How does a small protein grip a surface that is part charge, part aromatic ring and part exposed backbone? That is the problem posed by this site on bacterial large ribosomal subunit protein uL18, where an arginine-rich helix lies beside a sheet bearing tyrosines and polar groups. Our candidate is a minibinder of 92 residues. Every structure and outcome here is computed, with no measured affinity behind it.

The target sequence is: MGLYKKVNRNEKRLIRHKRIRKKVFGTAERPRLCVYKSLKYIYAQIIDDEKGHTLVAASSLEPEIKSRLTSTKSIEAAQYIGRVIAERAKEKGITKVVFDRGGYPYHGRVKALADAAREAGLEF

The starting binder is: EPSILEKMYEDYDEEFVERLLNVFKEAGLTEDEADITLAWIYHVVPPEQSLAGEMRVPVNTRVYSRYFGGDEKAKKFIEVLRKYGFKVEVYQ

In silico complex, binder last:
């Protein structure tokens, strides 16, 4: 594949990203809470998109958290991660976020995580 | 639903993704560690930066040390990232 084709392909990708990029944007004042789940694990991050920085994170892969869970991908795991991310956010003075589903439907583990984070004091 | 790796290949510069995979192998990340690390990068690094040729990876050392279960593996990860030509922003 030549240089011309690589440059042209990246230009098409940039155009596509501008058109479909309507994702939630987090600031230092109201950072973005996003969720990712895999076949084995679930995690959350709170992100300052202005700097491109993760402010806090929590995942069911963390040894300390993993040891406390029967399953790393259950509804219970998602609830636990929601509580942990909210507690870590509070320690950093973060109380208000904007929620980013990351393309996942709002039900099951994603909803369980979000509900637990709200119960633990995150506003969104 | 596509995997996080499939999403990265779809949206990011191919060399950016390939170098990340080589970093993960050399830094000794398990498959699970690599998958979650990709997801962290995916949500933090805008694809536009990689498509413009920027090889930038921000690393919150507290987050990565918790995830790896210690500071030594996080330091190794940063070292290998730099070896592969990434500009690593280190912060807490």
């Amino acid at each position: 594949m030549g240089l011309y084709k690589k440059v042209n392909r990246n230009e098409k990708r940039l155009i596509r990203h501008k058109r479909i990029r309507k994702k939630v944007f987090g600031t230092a004042e109201r950072p973005r809470l996003c969720v990712y789940k895999s076949l084995k694990y679930i995690y959350a991050q709170i992100i300052d998109d202005e700097k491109g920085h993760t402010l806090v994170a929590a995942s069911s892969l963390e040894p300390e958290i993993k040891s406390r869970l029967t399953s790393t991908k259950s509804i219970e795991a998602a609830q636990y991660i929601g509580r942990v991310i909210a507690e870590r956010a509070k320690e950093k003075g973060i109380t208000k976020v904007v929620f980013d589903r990351g393309g996942y439907p709002y039900h099951g583990r994603v909803k369980a995580l979000a509900d637990a984070a709200r119960e633990a004091g995150l506003e969104f | 639903e596509p995997s996080i790796l499939e999403k990265m290949y779809e949206d990011y510069d191919e060399e950016f993704v390939e170098r990340l995979l080589n970093v993960f192998k050399e830094a000794g990340l398990t498959e699970d560690e690599a998958d979650i690390t990709l997801a962290w990068i995916y949500h933090v690094v805008p694809p536009e930066q990689s498509l413009a040729g920027e090889m930038r990876v921000p690393v919150n050392t507290r987050v990565y040390s918790r995830y790896f279960g210690g500071d030594e593996k996080a330091k190794k990860f940063i070292e290998v990232l730099r070896k592969y030509g990434f500009k690593v922003e280190v912060y807490q």

Each round makes substitutions in the current lead and is compared with it. Substitutions always refer to the binder.

What happens with I36A, which shortens an isoleucine in the binder's third helix that rests against the target's Tyr43 and Leu61? The variant comes out ahead in the prediction and becomes the current lead. Ala36 keeps the Tyr43 contact, while binder Trp40 reaches target Ser59 and binder Val44 reaches target His53. A smaller side chain may let the helix settle more closely.

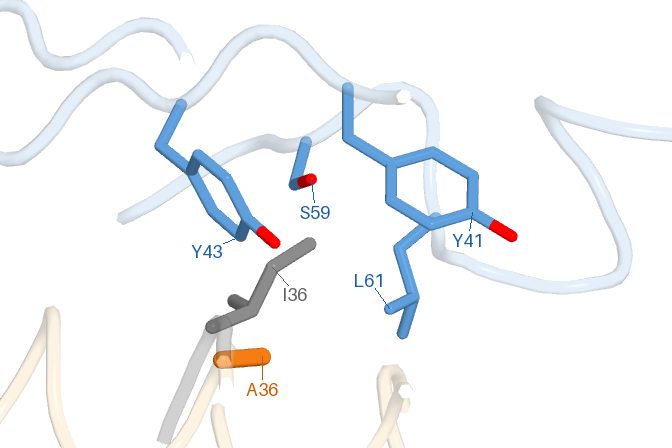
I36A near target Tyr43 and Leu61, with the old side chain gray, the new one orange and target residues blue. In every panel, a dashed line is a polar contact in that particular model; the description keeps to bonds found in a majority of the models.

How does V44S fare, given that the valine lies against target Ile47, Gly52 and His53? The prediction is about level, so the lead stays. Serine retains only Ile47, suggesting that the valine's other contacts add little.

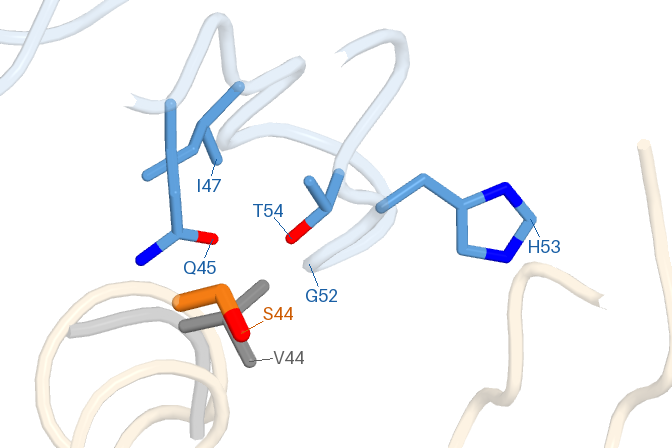
V44S beside target Ile47, Gly52 and His53.

What about Y12D/V44N/Y91A? Tyr12 grazes target Arg13, Val44 sits as before, and Tyr91 leans on target His53 and Thr54 while hydrogen bonding to the Thr54 backbone. This design comes out far behind in the prediction. It adopts a different pose, with Asn44 bonding to target Gln45 and Thr54 and Ala91 scarcely reaching His53. Losing Tyr91 is a plausible cause, though the substitutions cannot be separated.

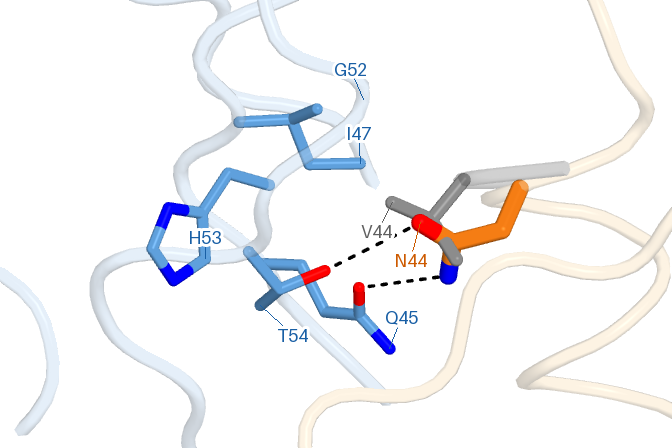
V44N with target Gln45, Ile47 and Thr54.

Does D13S matter, when the aspartate forms a salt bridge with target Lys6 and a hydrogen bond with Asn10? The predicted result is a tie, and the lead is kept. Serine only brushes target Asn10 and Arg13. Water competes for exposed charges, which may make this bridge cheap to lose.

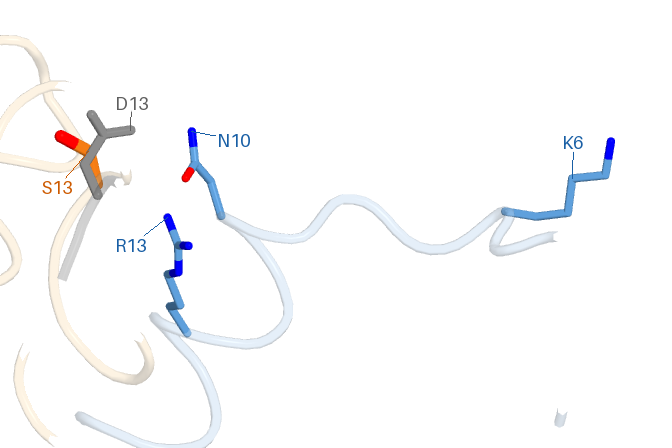
D13S near target Lys6, Asn10 and Arg13.

What follows from E89W, at a glutamate that hydrogen bonds to target His53? The variant runs even with the current lead and is not adopted. Tryptophan lies against the same histidine, while binder Arg56 loses its bonds to the target backbone, so gains and losses may cancel.

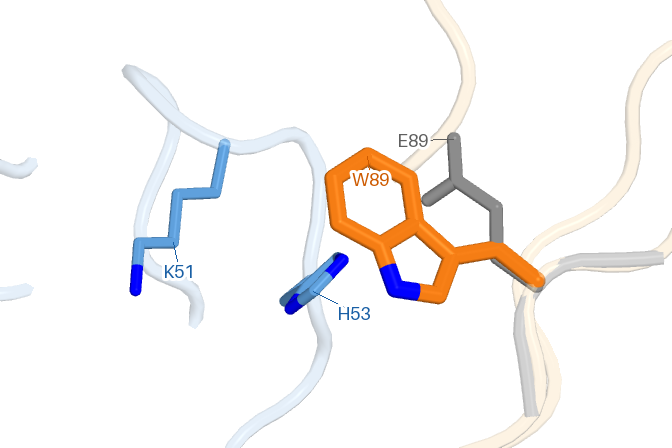
E89W beside target Lys51 and His53.

Where does D11G/E15K/E48K land? Asp11 pairs with target Arg16 and touches His17, Glu15 grazes target Lys6, and Glu48 skims target Leu14 and His17. It comes out behind in the prediction. None of the new residues holds a steady contact. Removing three acids and adding two lysines probably suits this positively charged helix poorly.

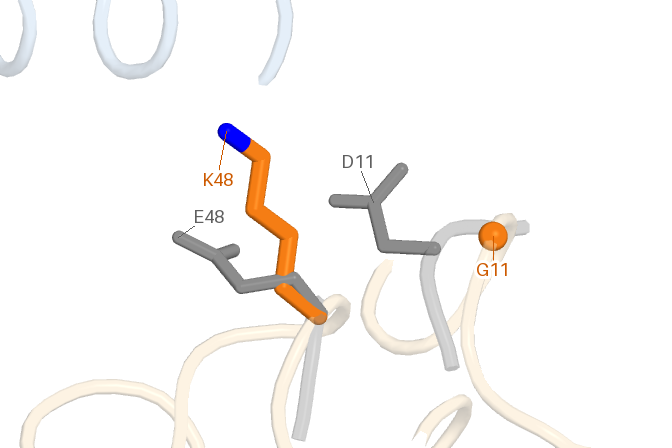
D11G and E48K, with the old binder laid onto the new pose and no target residue close enough to draw.

What should we expect of I4F/E14N/A36Y/Y91F? The old residues meet target Tyr36, Arg9, Tyr43 and the His53–Thr54 pair, respectively. The prediction puts this combination far behind. Phe4 keeps its partner, Asn14 trades the Arg9 salt bridge for a hydrogen bond to target Arg13, and the binder's new Tyr36 spreads over target Tyr43, Ser59 and Leu61. Phe91, lacking a hydroxyl, loses the Thr54 backbone bond. That loss and the bulk at position 36 are both suspects.

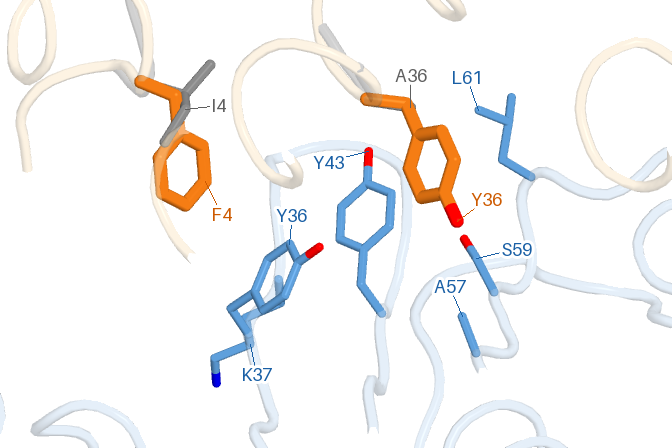
A36Y and I4F among target Tyr36, Tyr43, Ser59 and Leu61.

And E15A/E48N/L51G/N60T? The glutamates touch the target only lightly, Leu51 covers target Asn10, Arg13 and Leu14, and Asn60 bonds to the target backbone at Thr54 and Leu55. The prediction hardly changes, and the lead stands. The pose shifts, the first three positions lose steady contact, and Thr60 keeps the Thr54 bond. The leucine's packing appears dispensable.

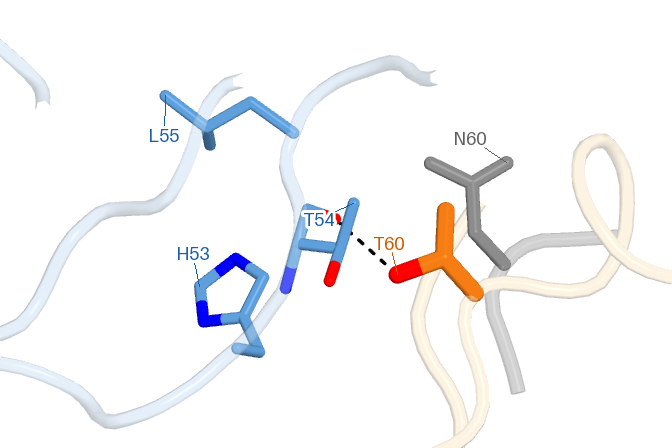
N60T alongside target His53, Thr54 and Leu55.

How does D11H/D13Y/D32L/P47Y compare? The aspartates pair with target Arg16, Lys6 and Lys40, respectively, Asp32 also bonds to target Tyr41, and Pro47 rests on target His17. The variant falls behind in the prediction. All four new residues touch the target, with Leu32 against Tyr41, but those three salt bridges are gone. Packing seems a poor replacement for this much charge pairing.

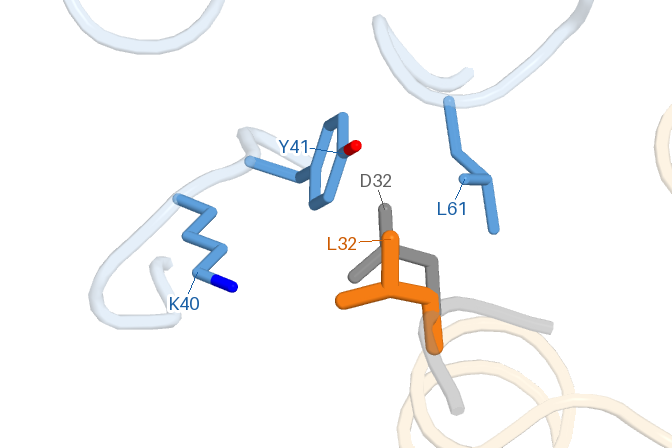
D32L near target Lys40, Tyr41 and Leu61.

What does E10M/E14K/H43R do? Glu10 makes backbone hydrogen bonds with target Arg13 and Arg16, Glu14 pairs with target Arg9, and His43 meets target Arg32, Cys34 and Tyr36. In the prediction, it comes out behind. Met10 preserves the backbone bonds, Lys14 has no steady partner, and Arg43 exchanges target Tyr36 for a bond to the Val35 backbone. Added positive charge against a basic target may be the cost.

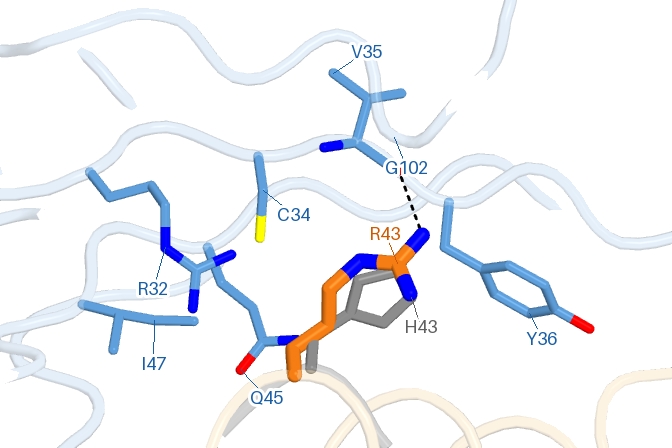
H43R among target Arg32, Cys34, Val35 and Tyr36.

What of I4M/V44N/Y67L? Ile4 touches target Tyr36, Val44 still meets target Ile47, Gly52 and His53, and Tyr67 contacts target Ser59 and Glu62 while bonding to the backbone of Ala58 and Ser59. This set comes out ahead in the prediction and becomes the current lead. Met4 stays on Tyr36, Asn44 bonds to target Thr54 and the Gly52 backbone, and Leu67 finds target Leu61. An amide among polar groups and a leucine against a leucine could both help, though neither is tested alone.

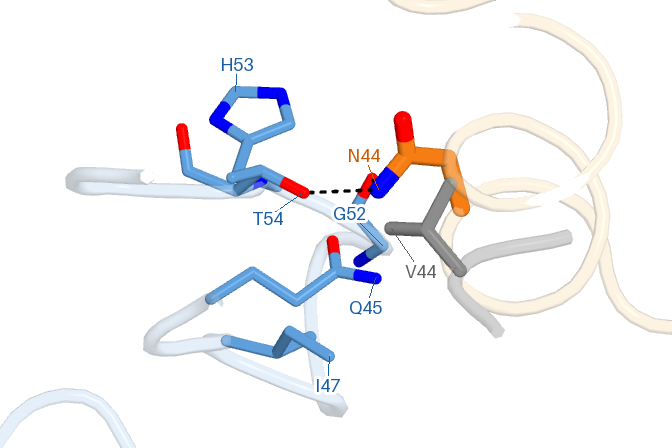
V44N beside target Gly52, His53 and Thr54.

Where does M4I/D35E/A36G/W40I take that design? Met4 and Asp35 contact target Tyr36, Ala36 touches target Tyr43, and Trp40 spans target Tyr43, Gln45 and Ala57. The prediction places it ahead, and all four substitutions are carried forward. The restored Ile4 adds a backbone bond with target Tyr36, the longer Glu35 bonds to target Ser38 and Tyr43, and Ile40 rests on Gln45. Gly36 makes little contact, but binder Ala39 now engages Tyr43 and Gln45. Less bulk may let the helix fit the sheet better.

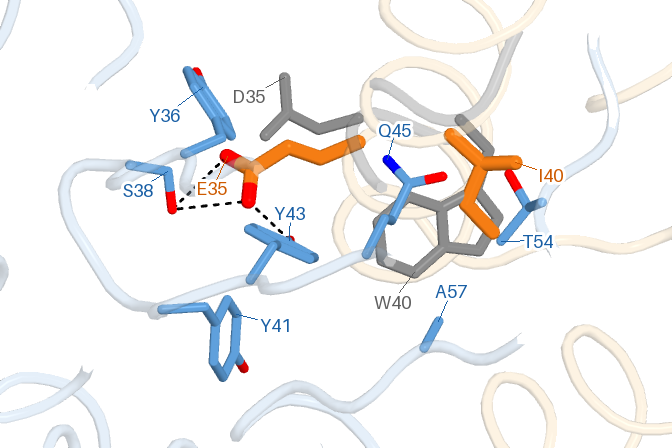
W40I and D35E with target Ser38, Tyr43 and Gln45.

How about E33D/I40Y/E48Q/L51V? Glu33 grazes target Leu61, Ile40 touches target Gln45, and Glu48 and Leu51 lie along the basic helix around target Leu14. The designs finish about level, leaving the lead in place. In a shifted pose, Tyr40 adds target Tyr43 and Ala57 while Gln48 and Val51 disengage, perhaps an even trade.

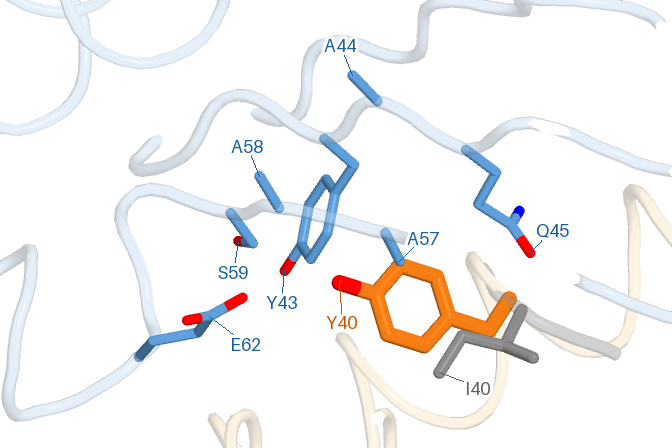
I40Y near target Tyr43, Gln45 and Ala57.

What comes of D13S/N44A/L51E? Asp13 bonds to target Asn10, Asn44 bonds to target Thr54 and touches Ile47, and Leu51 covers target Asn10, Arg13 and Leu14. The prediction barely moves, and the lead remains. Ala44 keeps Ile47, while Ser13 and Glu51 find no steady partner. Apparently the Asn44 hydrogen bond is not essential here.

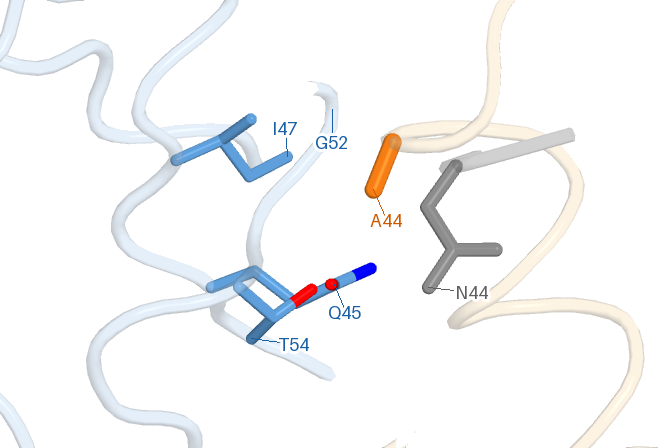
N44A beside target Ile47 and Thr54.

How do the related side chains of D11E/E35D/I40L/N44S behave? Asp11 pairs with target Arg16, Glu35 bonds to target Ser38 and Tyr43, Ile40 meets target Gln45, and Asn44 meets target Ile47 and Thr54. They come out even and are not kept. Glu11 switches to target Arg21, Asp35 only brushes Tyr43, Leu40 holds Gln45 and Ser44 holds Ile47. New contacts may offset the lost bonds.

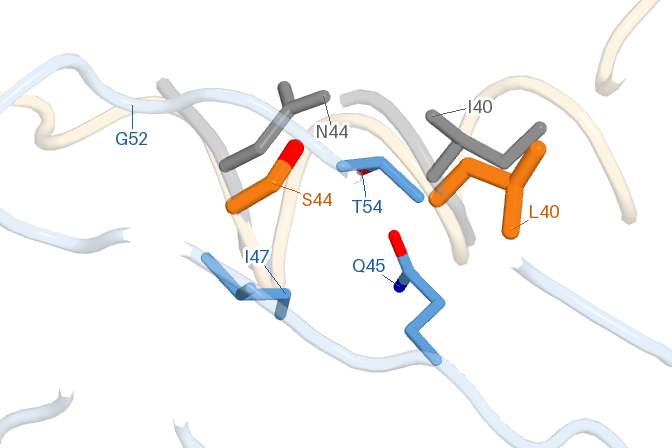
N44S and I40L near target Gln45, Ile47 and Thr54.

What is the effect of I4L/E10Q/E14R, where Ile4 engages target Tyr36, Glu10 target Arg13 and Arg16, and Glu14 target Arg9? The predicted standing is much the same, so the lead holds. Leu4 stays on Tyr36, but Gln10 and Arg14 merely graze the basic helix. The contacts do not explain why this charge reversal is tolerated.

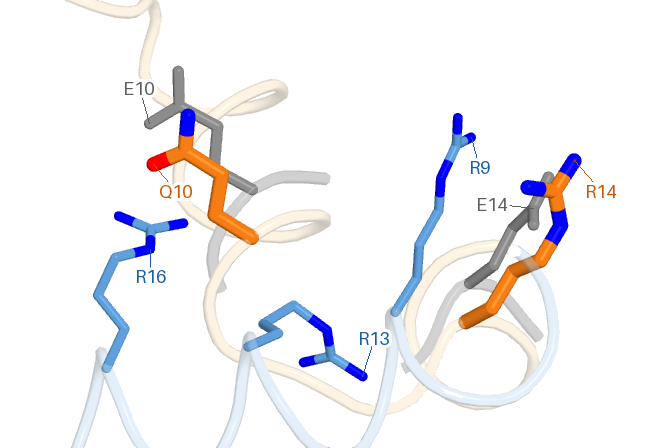
E10Q and E14R with target Arg9, Arg13 and Arg16.

Does E48D change things, shortening a glutamate that touches target Leu14 and bonds to His17? It draws level in the prediction and is not adopted. Aspartate instead forms a salt bridge with target Arg21, apparently an interaction of similar worth.

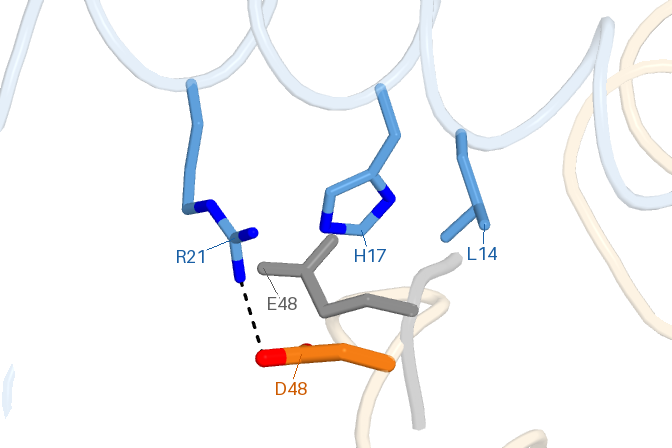
E48D among target Leu14, His17 and Arg21.

And S3N/Y12S/E48L? Ser3 and Tyr12 lightly touch target Tyr36 and Arg13, respectively, and Glu48 sits as just described. This variant comes out behind in the prediction. Ser12 and Leu48 lack steady contacts, the pose shifts, and binder Glu14 loses its bridge to target Arg9. Since other changes at position 48 are tolerated, Tyr12 may help shape its loop, though this round does not isolate it.

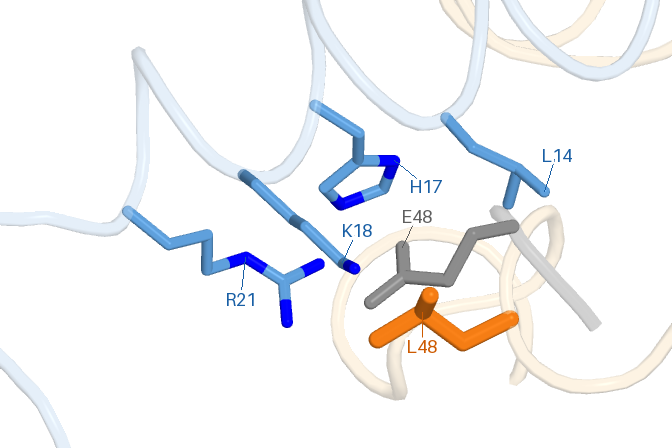
E48L near target Leu14, His17 and Arg21.

What happens with I40L/L51V/R66W? Ile40 meets target Gln45, Leu51 lies on the basic helix, and Arg66 touches target Glu62 and the like-charged Arg88. The result is a predicted draw, and the lead is unchanged. The pose shifts, Leu40 keeps Gln45, Val51 disengages, and Trp66 covers target Val56, Glu62 and Arg88. Any relief of repulsion may be balanced by losses elsewhere.

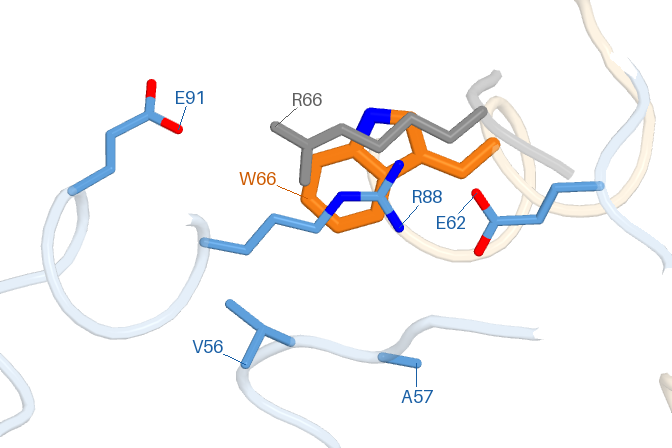
R66W beside target Val56, Glu62 and Arg88.

The best design overall is the one from round twelve, which comes out far ahead of the start in the prediction and has a confidently modelled interface. Its net substitutions are D35E/I36G/W40I/V44N/Y67L.

Its sequence is: EPSILEKMYEDYDEEFVERLLNVFKEAGLTEDEAEGTLAIIYHNVPPEQSLAGEMRVPVNTRVYSRLFGGDEKAKKFIEVLRKYGFKVEVYQ

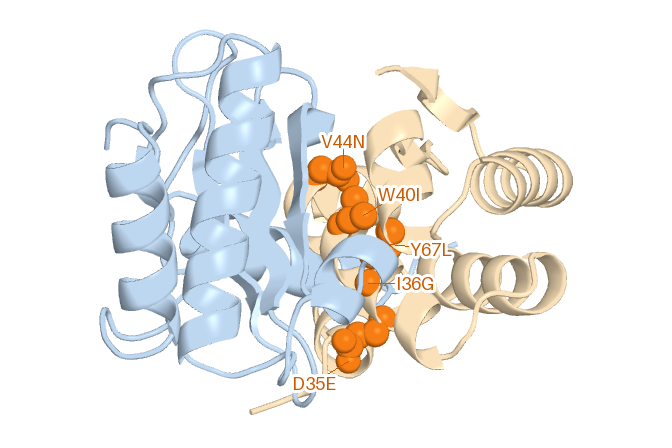
The final complex, with the target pale blue, the binder pale orange and side chains that differ from the start as orange spheres.

So what does this target want? The predictions favor a third helix that fits closely against the sheet, with a small residue at binder position 36, the only place where a lone substitution comes out ahead. Around it, Asp32 pairs with target Lys40, Glu35 bonds to target Ser38 and Tyr43, and Ala39 and His43 meet target Tyr36. Position 40 accepts aliphatic or aromatic side chains, and position 44 accepts asparagine or something smaller. Leucine at 67 offers a nonpolar partner to target Leu61. Binder Asn60 and Tyr91 hold the target backbone at Thr54, and both combinations that replace this tyrosine fall far behind.

Along the basic helix, the predictions favor keeping an acid at binder position 11 and a tyrosine at 12, while positions 13 and 51 are forgiving. They argue against bulk at 36, losing the Tyr91 hydroxyl, and stripping several salt bridges or adding several positive charges at once, although most of these warnings rest on substitutions made together.